Researcher: How does an antibody grip a site that combines a proline-rich loop with acidic ends, a short helix and strands bearing polar and hydrophobic side chains? The target is a bacterial DUF4019 domain-containing protein.

Target sequence: MPGCLSVTVAILLLGSLSPVDASQAKEAAAVKAALRWLKLVDDGNYGESWQSASAYFKSVIDNDRWQQIISGVRWPLGTVLNRTQSSTTYATELPGAPDGEYVVIQFDTSFENKRLGIETVTPMKDPDGVWRVSGYFIK

Starting Fv: VH: QVQLVQSGAEVKKPGASVKVSCKGSGYTSLVGFIHWVRQAPGQRLEWIGEINVFDLGTKYNQKFKGRVTLTVDISASTAYMELSSLRSEDTAVYYCARELGMGGFDIWGQGTLVTVSS VL: DVVMTQSPLSLPVTPGEPASISCRSSQSLRLGDHLNLLNWYLQKPGQSPQLLIYGADIRDSGVPDRFSGSGSGTDFTLKISRVEAEDVGVYYCMQTRKKPLTFGQGTKVEIK

Here is the predicted structure of the unmutated complex.
Amino acid sequence: MPGCLSVTVAILLLGSLSPVDASQAKEAAAVKAALRWLKLVDDGNYGESWQSASAYFKSVIDNDRWQQIISGVRWPLGTVLNRTQSSTTYATELPGAPDGEYVVIQFDTSFENKRLGIETVTPMKDPDGVWRVSGYFIK
Amino acid sequence: QVQLVQSGAEVKKPGASVKVSCKGSGYTSLVGFIHWVRQAPGQRLEWIGEINVFDLGTKYNQKFKGRVTLTVDISASTAYMELSSLRSEDTAVYYCARELGMGGFDIWGQGTLVTVSS
Amino acid sequence: DVVMTQSPLSLPVTPGEPASISCRSSQSLRLGDHLNLLNWYLQKPGQSPQLLIYGADIRDSGVPDRFSGSGSGTDFTLKISRVEAEDVGVYYCMQTRKKPLTFGQGTKVEIK
């Protein structure tokens, strides 16, 4: 009696989940900090944007001075129409900043009165391990 | 207006040391990083080093490591550069300059001529 | 060390005419998509350097709009659209991407 045993095992590969490496986790945390901080600035909550900034940021500019500078920069631009993240770059050295952990984040941003703006937001890892914004400029 | 005012010209013999001061106008004006740059006659600008006013951390151009010391007296709003074991090749104008973030050296001192001759 | 090379080293100009200065680095000065860590300074006769341009293309406050910077990576240009008598002096590029910070040789702009 010929027994034909054909065992075809179909192994369904579940969609692979790429592990998040330490660099991607750091960049993700920094981007989240940047977006939360930008919401404060977009809403005109400049005092709170200073309060939530990094220790280094607070050491180089006081709250009243910051509010004067950031309102002078942002008020003429009007509201944000669109903001798209264009790059992230992890760095341990930046000009004019102490060595540490930084993520330089750039956004292509349209404002009511500046259609082709580029925002640079630079969170740093504070001594307590929390990512906080340490720099901001628009060109 | 923030200004950086440097100490006056110095004449030194080889082997001596010089200490140049750089005072910020107003107590809040000395913040961020203070850089030191020199310019020998007819030569390009040359970076010596930097000091972080907040944590007093320093970095030096390797060319000057061991001969240069950068310090800050926060209560006096004054940065200092000390250069030891002077040689005739150290004859130059020495500048201090402030840097905040990626905004360049936006404020410079007036320069201090250091002449090293026997 | 990052070597910075300027050309020309001497640039005689006629007032009202344009001027262009090239700066080339031995390594990329790029940080991200839109940031290049390159600054331009003018040193007028008998004066300290003064900042003109940072981030390759951003004019410092109070700098006239006849000055413009451009370039990316390793090749950068400073342009003066119409040279004025007060623009004479030595122009330096400086990179801040890597330490030690380094300057170009300088470009002496003078009225012919």

Modeller: All structures and binding effects here are computed, and none is measured. Binder residues carry VH or VL, with sequential numbering along each chain; the others belong to the target.

Researcher: The best design so far serves as the reference. What does VH Lys59 to Tyr do in CDR-H2?

Modeller: It is predicted to weaken binding greatly. The lysine forms a salt bridge with target Asp99, which neutral tyrosine cannot supply. The variant has no reliable docked arrangement, so blaming the lost charge is an inference.

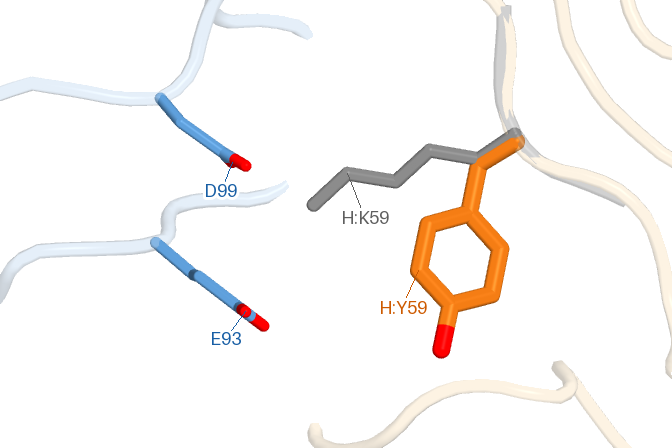
VH Lys59 to Tyr, overlaid on the earlier pose, with the old side chain gray, the new one orange and target Glu93 and Asp99 blue. Throughout, dashed lines are the polar contacts of just the one model drawn; the text counts only contacts that most of the models share.

Researcher: And VH Glu99 to Thr with VL Asp33 to His?

Modeller: Predicted binding barely changes, so the reference stays. In CDR-H3, glutamate lies against target Pro95 and Gly96 and hydrogen-bonds to the Gly96 backbone; threonine only grazes Gly96. In CDR-L1, histidine keeps the contacts with Ser87 and Gln106 and adds a hydrogen bond to the Ser86 backbone. Gain and loss may cancel.

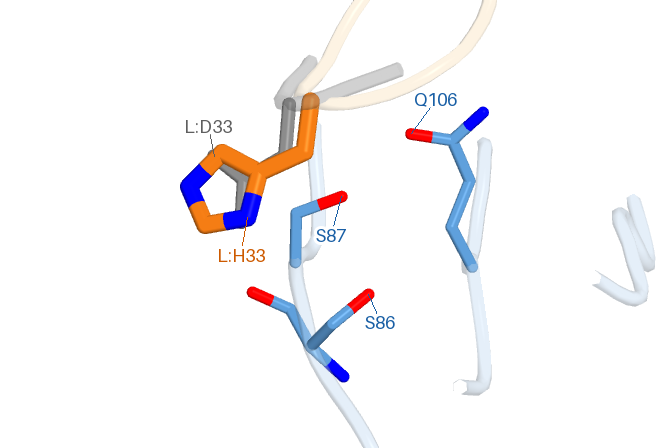
VL Asp33 to His beside target Ser86, Ser87 and Gln106.

Researcher: What about VH Glu99 to Phe?

Modeller: That is expected to hurt. The ring still meets Pro95 and Gly96 but cannot make glutamate's hydrogen bond. The backbone bond between VH Gly101 and target Gly96 also goes, perhaps because the added bulk shifts the loops.

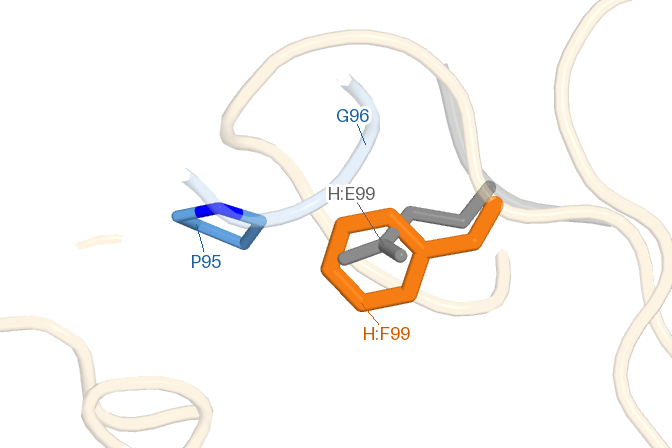
VH Glu99 to Phe beside target Pro95 and Gly96.

Researcher: And VH Glu99 to Val?

Modeller: Much weaker binding is predicted, and the complex cannot be placed with confidence. Valine has no polar group to offer Gly96. Yet similarly shaped threonine loses that bond and is tolerated in its paired trial, so the bond alone cannot explain this.

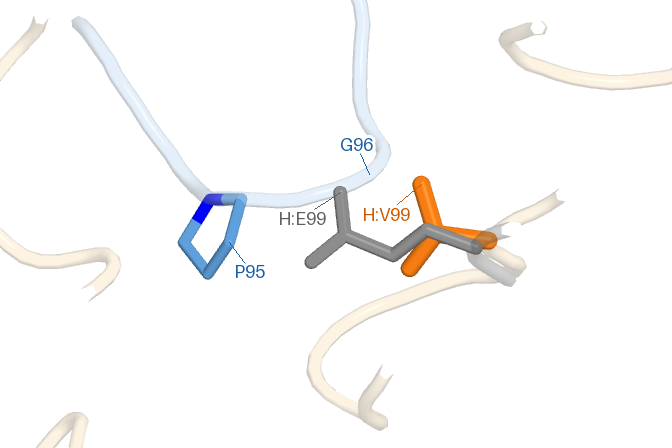
VH Glu99 to Val with target Pro95 and Gly96.

Researcher: Next door, what does VH Leu100 to Ser do?

Modeller: It is expected to hurt badly. Leucine rests against Val60 on the target helix, a hydrophobic contact that small, polar serine probably cannot replace, although the variant's own geometry is uncertain.

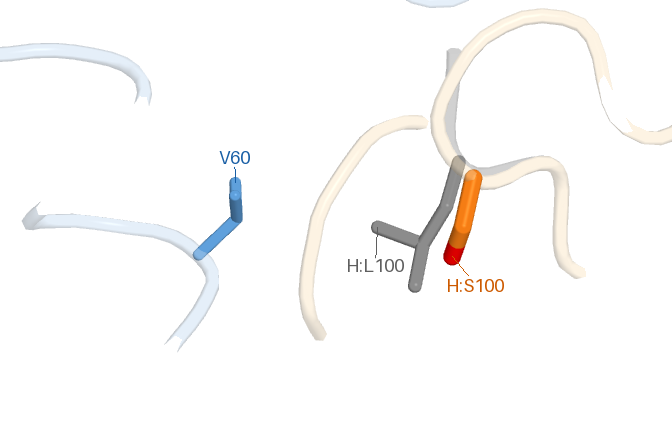
VH Leu100 to Ser, overlaid on the earlier pose, near target Val60.

Researcher: How about VH Lys59 to Gly with VL Asp33 to Thr?

Modeller: The pair is predicted to weaken binding sharply, leaving no trustworthy pose. Removing the salt bridge to Asp99 is again a plausible cause, but the VL replacement, beside Ser87 and Gln106, could contribute.

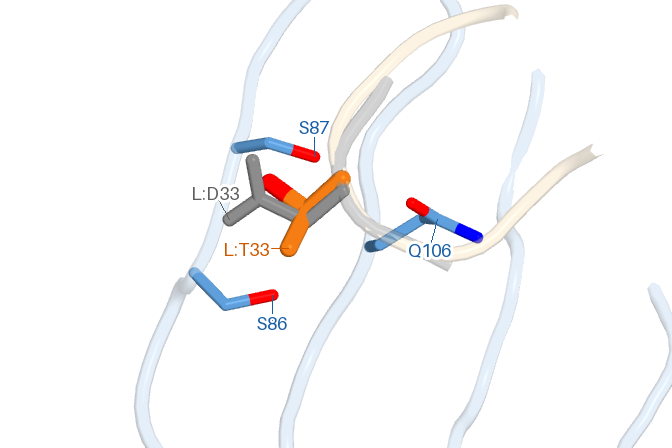
VL Asp33 to Thr, overlaid on the earlier pose, near target Ser86, Ser87 and Gln106.

Researcher: What follows from VH Phe54 to Tyr with VL Gly32 to Ala?

Modeller: Together they are expected to help, and this becomes the reference. Either ring sits against Tyr56 and Ser59 on the helix. Alanine's methyl adds surface against Gln106, which glycine only brushes. Elsewhere, VL Leu31 gains a backbone hydrogen bond to Thr89, and both it and VH Met102 reach Leu94. This trial cannot divide the credit.

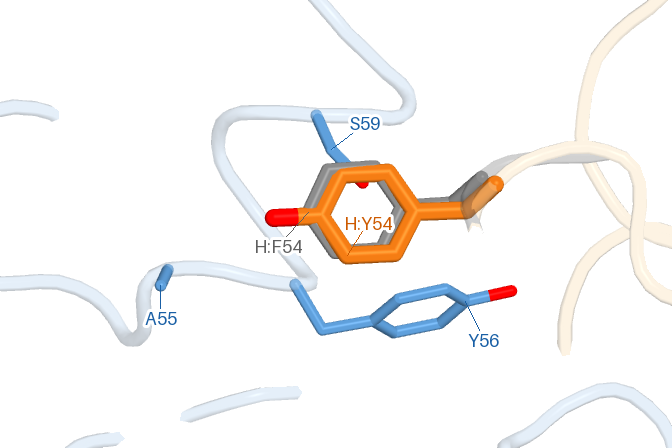
VH Phe54 to Tyr beside target Ala55, Tyr56 and Ser59.

Researcher: And VH Phe33 to Thr with VH Tyr54 to Phe?

Modeller: This is predicted to strengthen binding, and both carry forward. In CDR-H1, threonine keeps the Gly96 contact but gives up Ala97 and Pro98. VH Phe54 adds Ala55 and Pro98, VH Asn52 meets Pro98, and VH Val31 meets Val60, while the Leu94 contacts disappear. Removing a bulky ring may let its neighbours settle closer.

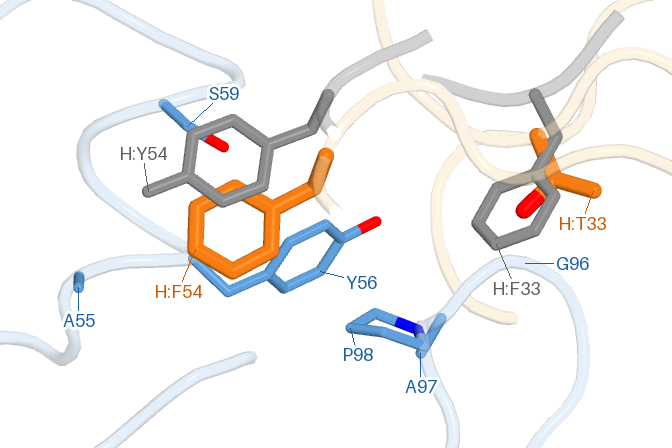
VH Tyr54 to Phe and VH Phe33 to Thr, with target Tyr56, Ser59, Gly96 and Pro98.

Researcher: What does VL Asp33 to Lys do?

Modeller: Stronger binding is predicted, making this the reference. Lysine keeps the backbone bond to Gln106, adds one to Ser87 and shifts its packing from Ser87 to Ser86. No salt bridge appears, so the benefit may come from better seating along the strand.

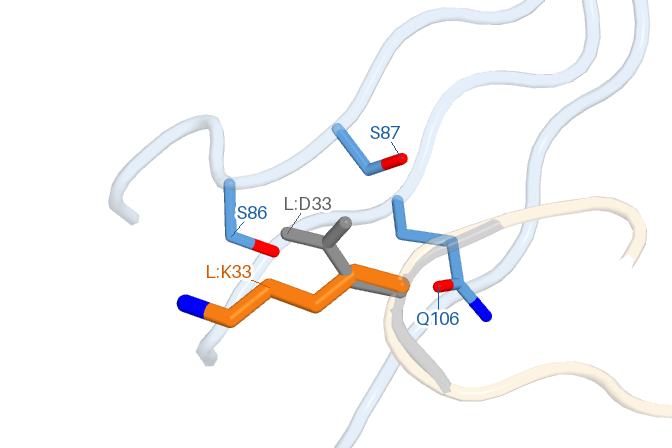
VL Asp33 to Lys beside target Ser86, Ser87 and Gln106.

Researcher: And VH Phe54 to Tyr on its own?

Modeller: It is expected to make little difference, so phenylalanine stays. Both rings contact Ala55, Tyr56 and Ser59; tyrosine also reaches Pro98, apparently a borderline contact for phenylalanine. This suggests that VL Ala32 and VH Thr33 account for the paired gains, though the backgrounds differ.

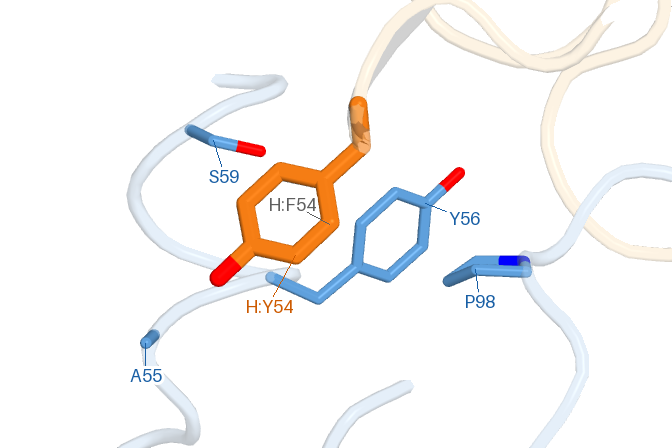
VH Phe54 to Tyr with target Ala55, Tyr56, Ser59 and Pro98.

Researcher: What about VH Leu100 to Trp with VL Lys33 to Ser?

Modeller: That combination is predicted to weaken binding. Tryptophan still touches Val60, while serine retains both backbone bonds but loses Ser86. Either the larger ring or the lost packing could be responsible.

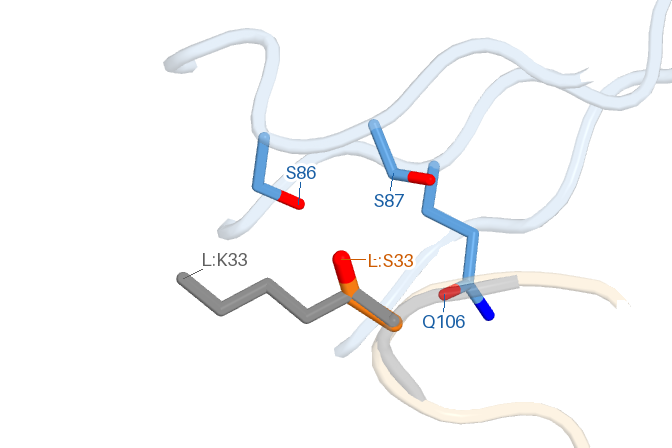
VL Lys33 to Ser beside target Ser86, Ser87 and Gln106.

Researcher: And VH Asn52 to Ser, in CDR-H2?

Modeller: Expected binding holds about level, and the reference stands. The shorter serine scarcely reaches Pro98, and VH Asp55 loses that contact too. A new hydrogen bond from VH Thr33 to the Gly96 backbone may compensate.

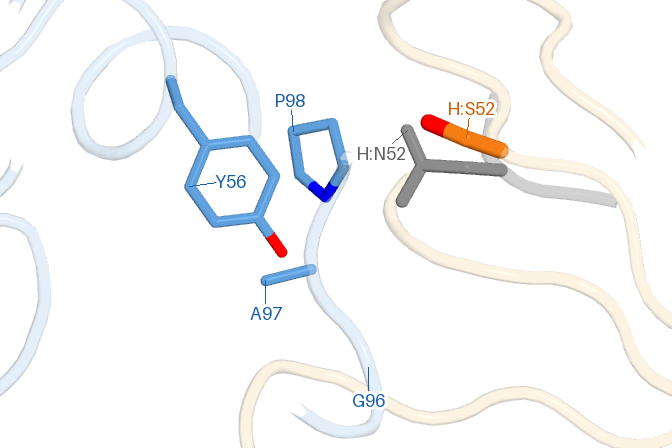
VH Asn52 to Ser near target Tyr56, Gly96, Ala97 and Pro98.

Researcher: What happens with VL Leu31 to Ala?

Modeller: It is expected to hurt severely. The backbone bond to Thr89 goes, and alanine makes no lasting contact. VL Lys33 also loses its bond to Ser87, VL Leu35 leaves Phe137, and VH Asp55 leaves Pro98. Since alanine has the same backbone groups, leucine's side chain probably holds CDR-L1 in shape.

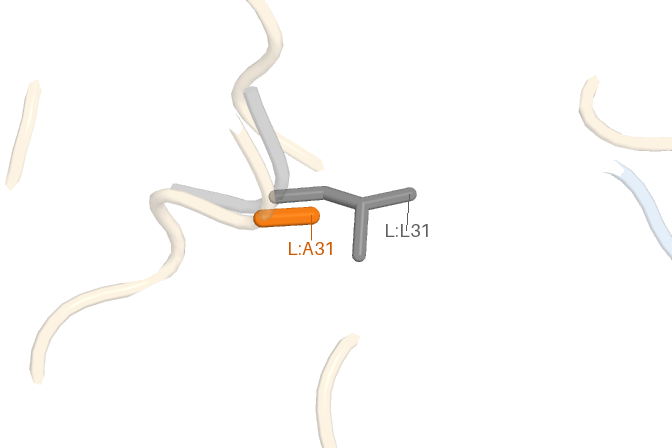
VL Leu31 to Ala, with the old binder overlaid on the new pose.

Researcher: And VH Glu99 to Gln with VH Gly101 to Glu?

Modeller: Essentially no change in binding is predicted, so neither is kept. Glutamine preserves the contacts with Pro95 and Gly96, including the hydrogen bond. The new glutamate keeps glycine's backbone bond, touches Leu94 and Ala97, and hydrogen-bonds to Ser134 and the Gly135 backbone. The cost of stripping water from its charge may offset these additions.

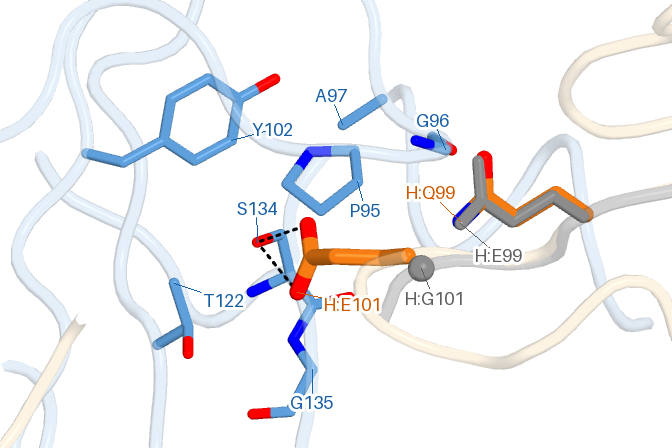
VH Gly101 to Glu and VH Glu99 to Gln, near target Pro95, Gly96, Ala97, Ser134 and Gly135.

Researcher: Which design comes out best overall?

Modeller: The one carrying VH Phe33 to Thr, VL Gly32 to Ala and VL Asp33 to Lys. It is predicted to bind far better than the start, with a confidently modelled interface.

Its sequences: VH: QVQLVQSGAEVKKPGASVKVSCKGSGYTSLVGTIHWVRQAPGQRLEWIGEINVFDLGTKYNQKFKGRVTLTVDISASTAYMELSSLRSEDTAVYYCARELGMGGFDIWGQGTLVTVSS VL: DVVMTQSPLSLPVTPGEPASISCRSSQSLRLAKHLNLLNWYLQKPGQSPQLLIYGADIRDSGVPDRFSGSGSGTDFTLKISRVEAEDVGVYYCMQTRKKPLTFGQGTKVEIK

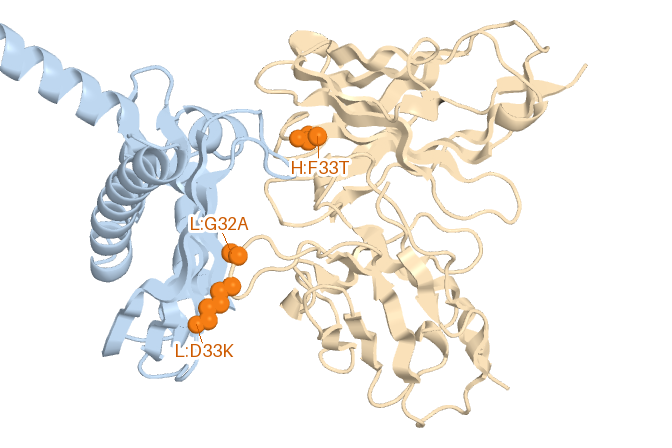
The final complex, with the target pale blue, the binder pale orange and side chains that differ from the start as orange spheres.

Researcher: So what does this target want from a binder?

Modeller: At the target loop, the predictions favor a positive VH Lys59 facing Glu93 and Asp99, VH Glu99 or possibly glutamine against Gly96, and probably a compact VH Thr33. At the helix, they favor hydrophobic VH Leu100 and either phenylalanine or tyrosine at VH position 54. Along the strands, they favor backbone hydrogen bonds from a CDR-L1 carrying VL Leu31, VL Lys33 and probably VL Ala32. They argue against removing the VH Lys59 charge, shrinking either leucine, or putting valine or phenylalanine at VH position 99. Extra contacts alone do not ensure stronger predicted binding.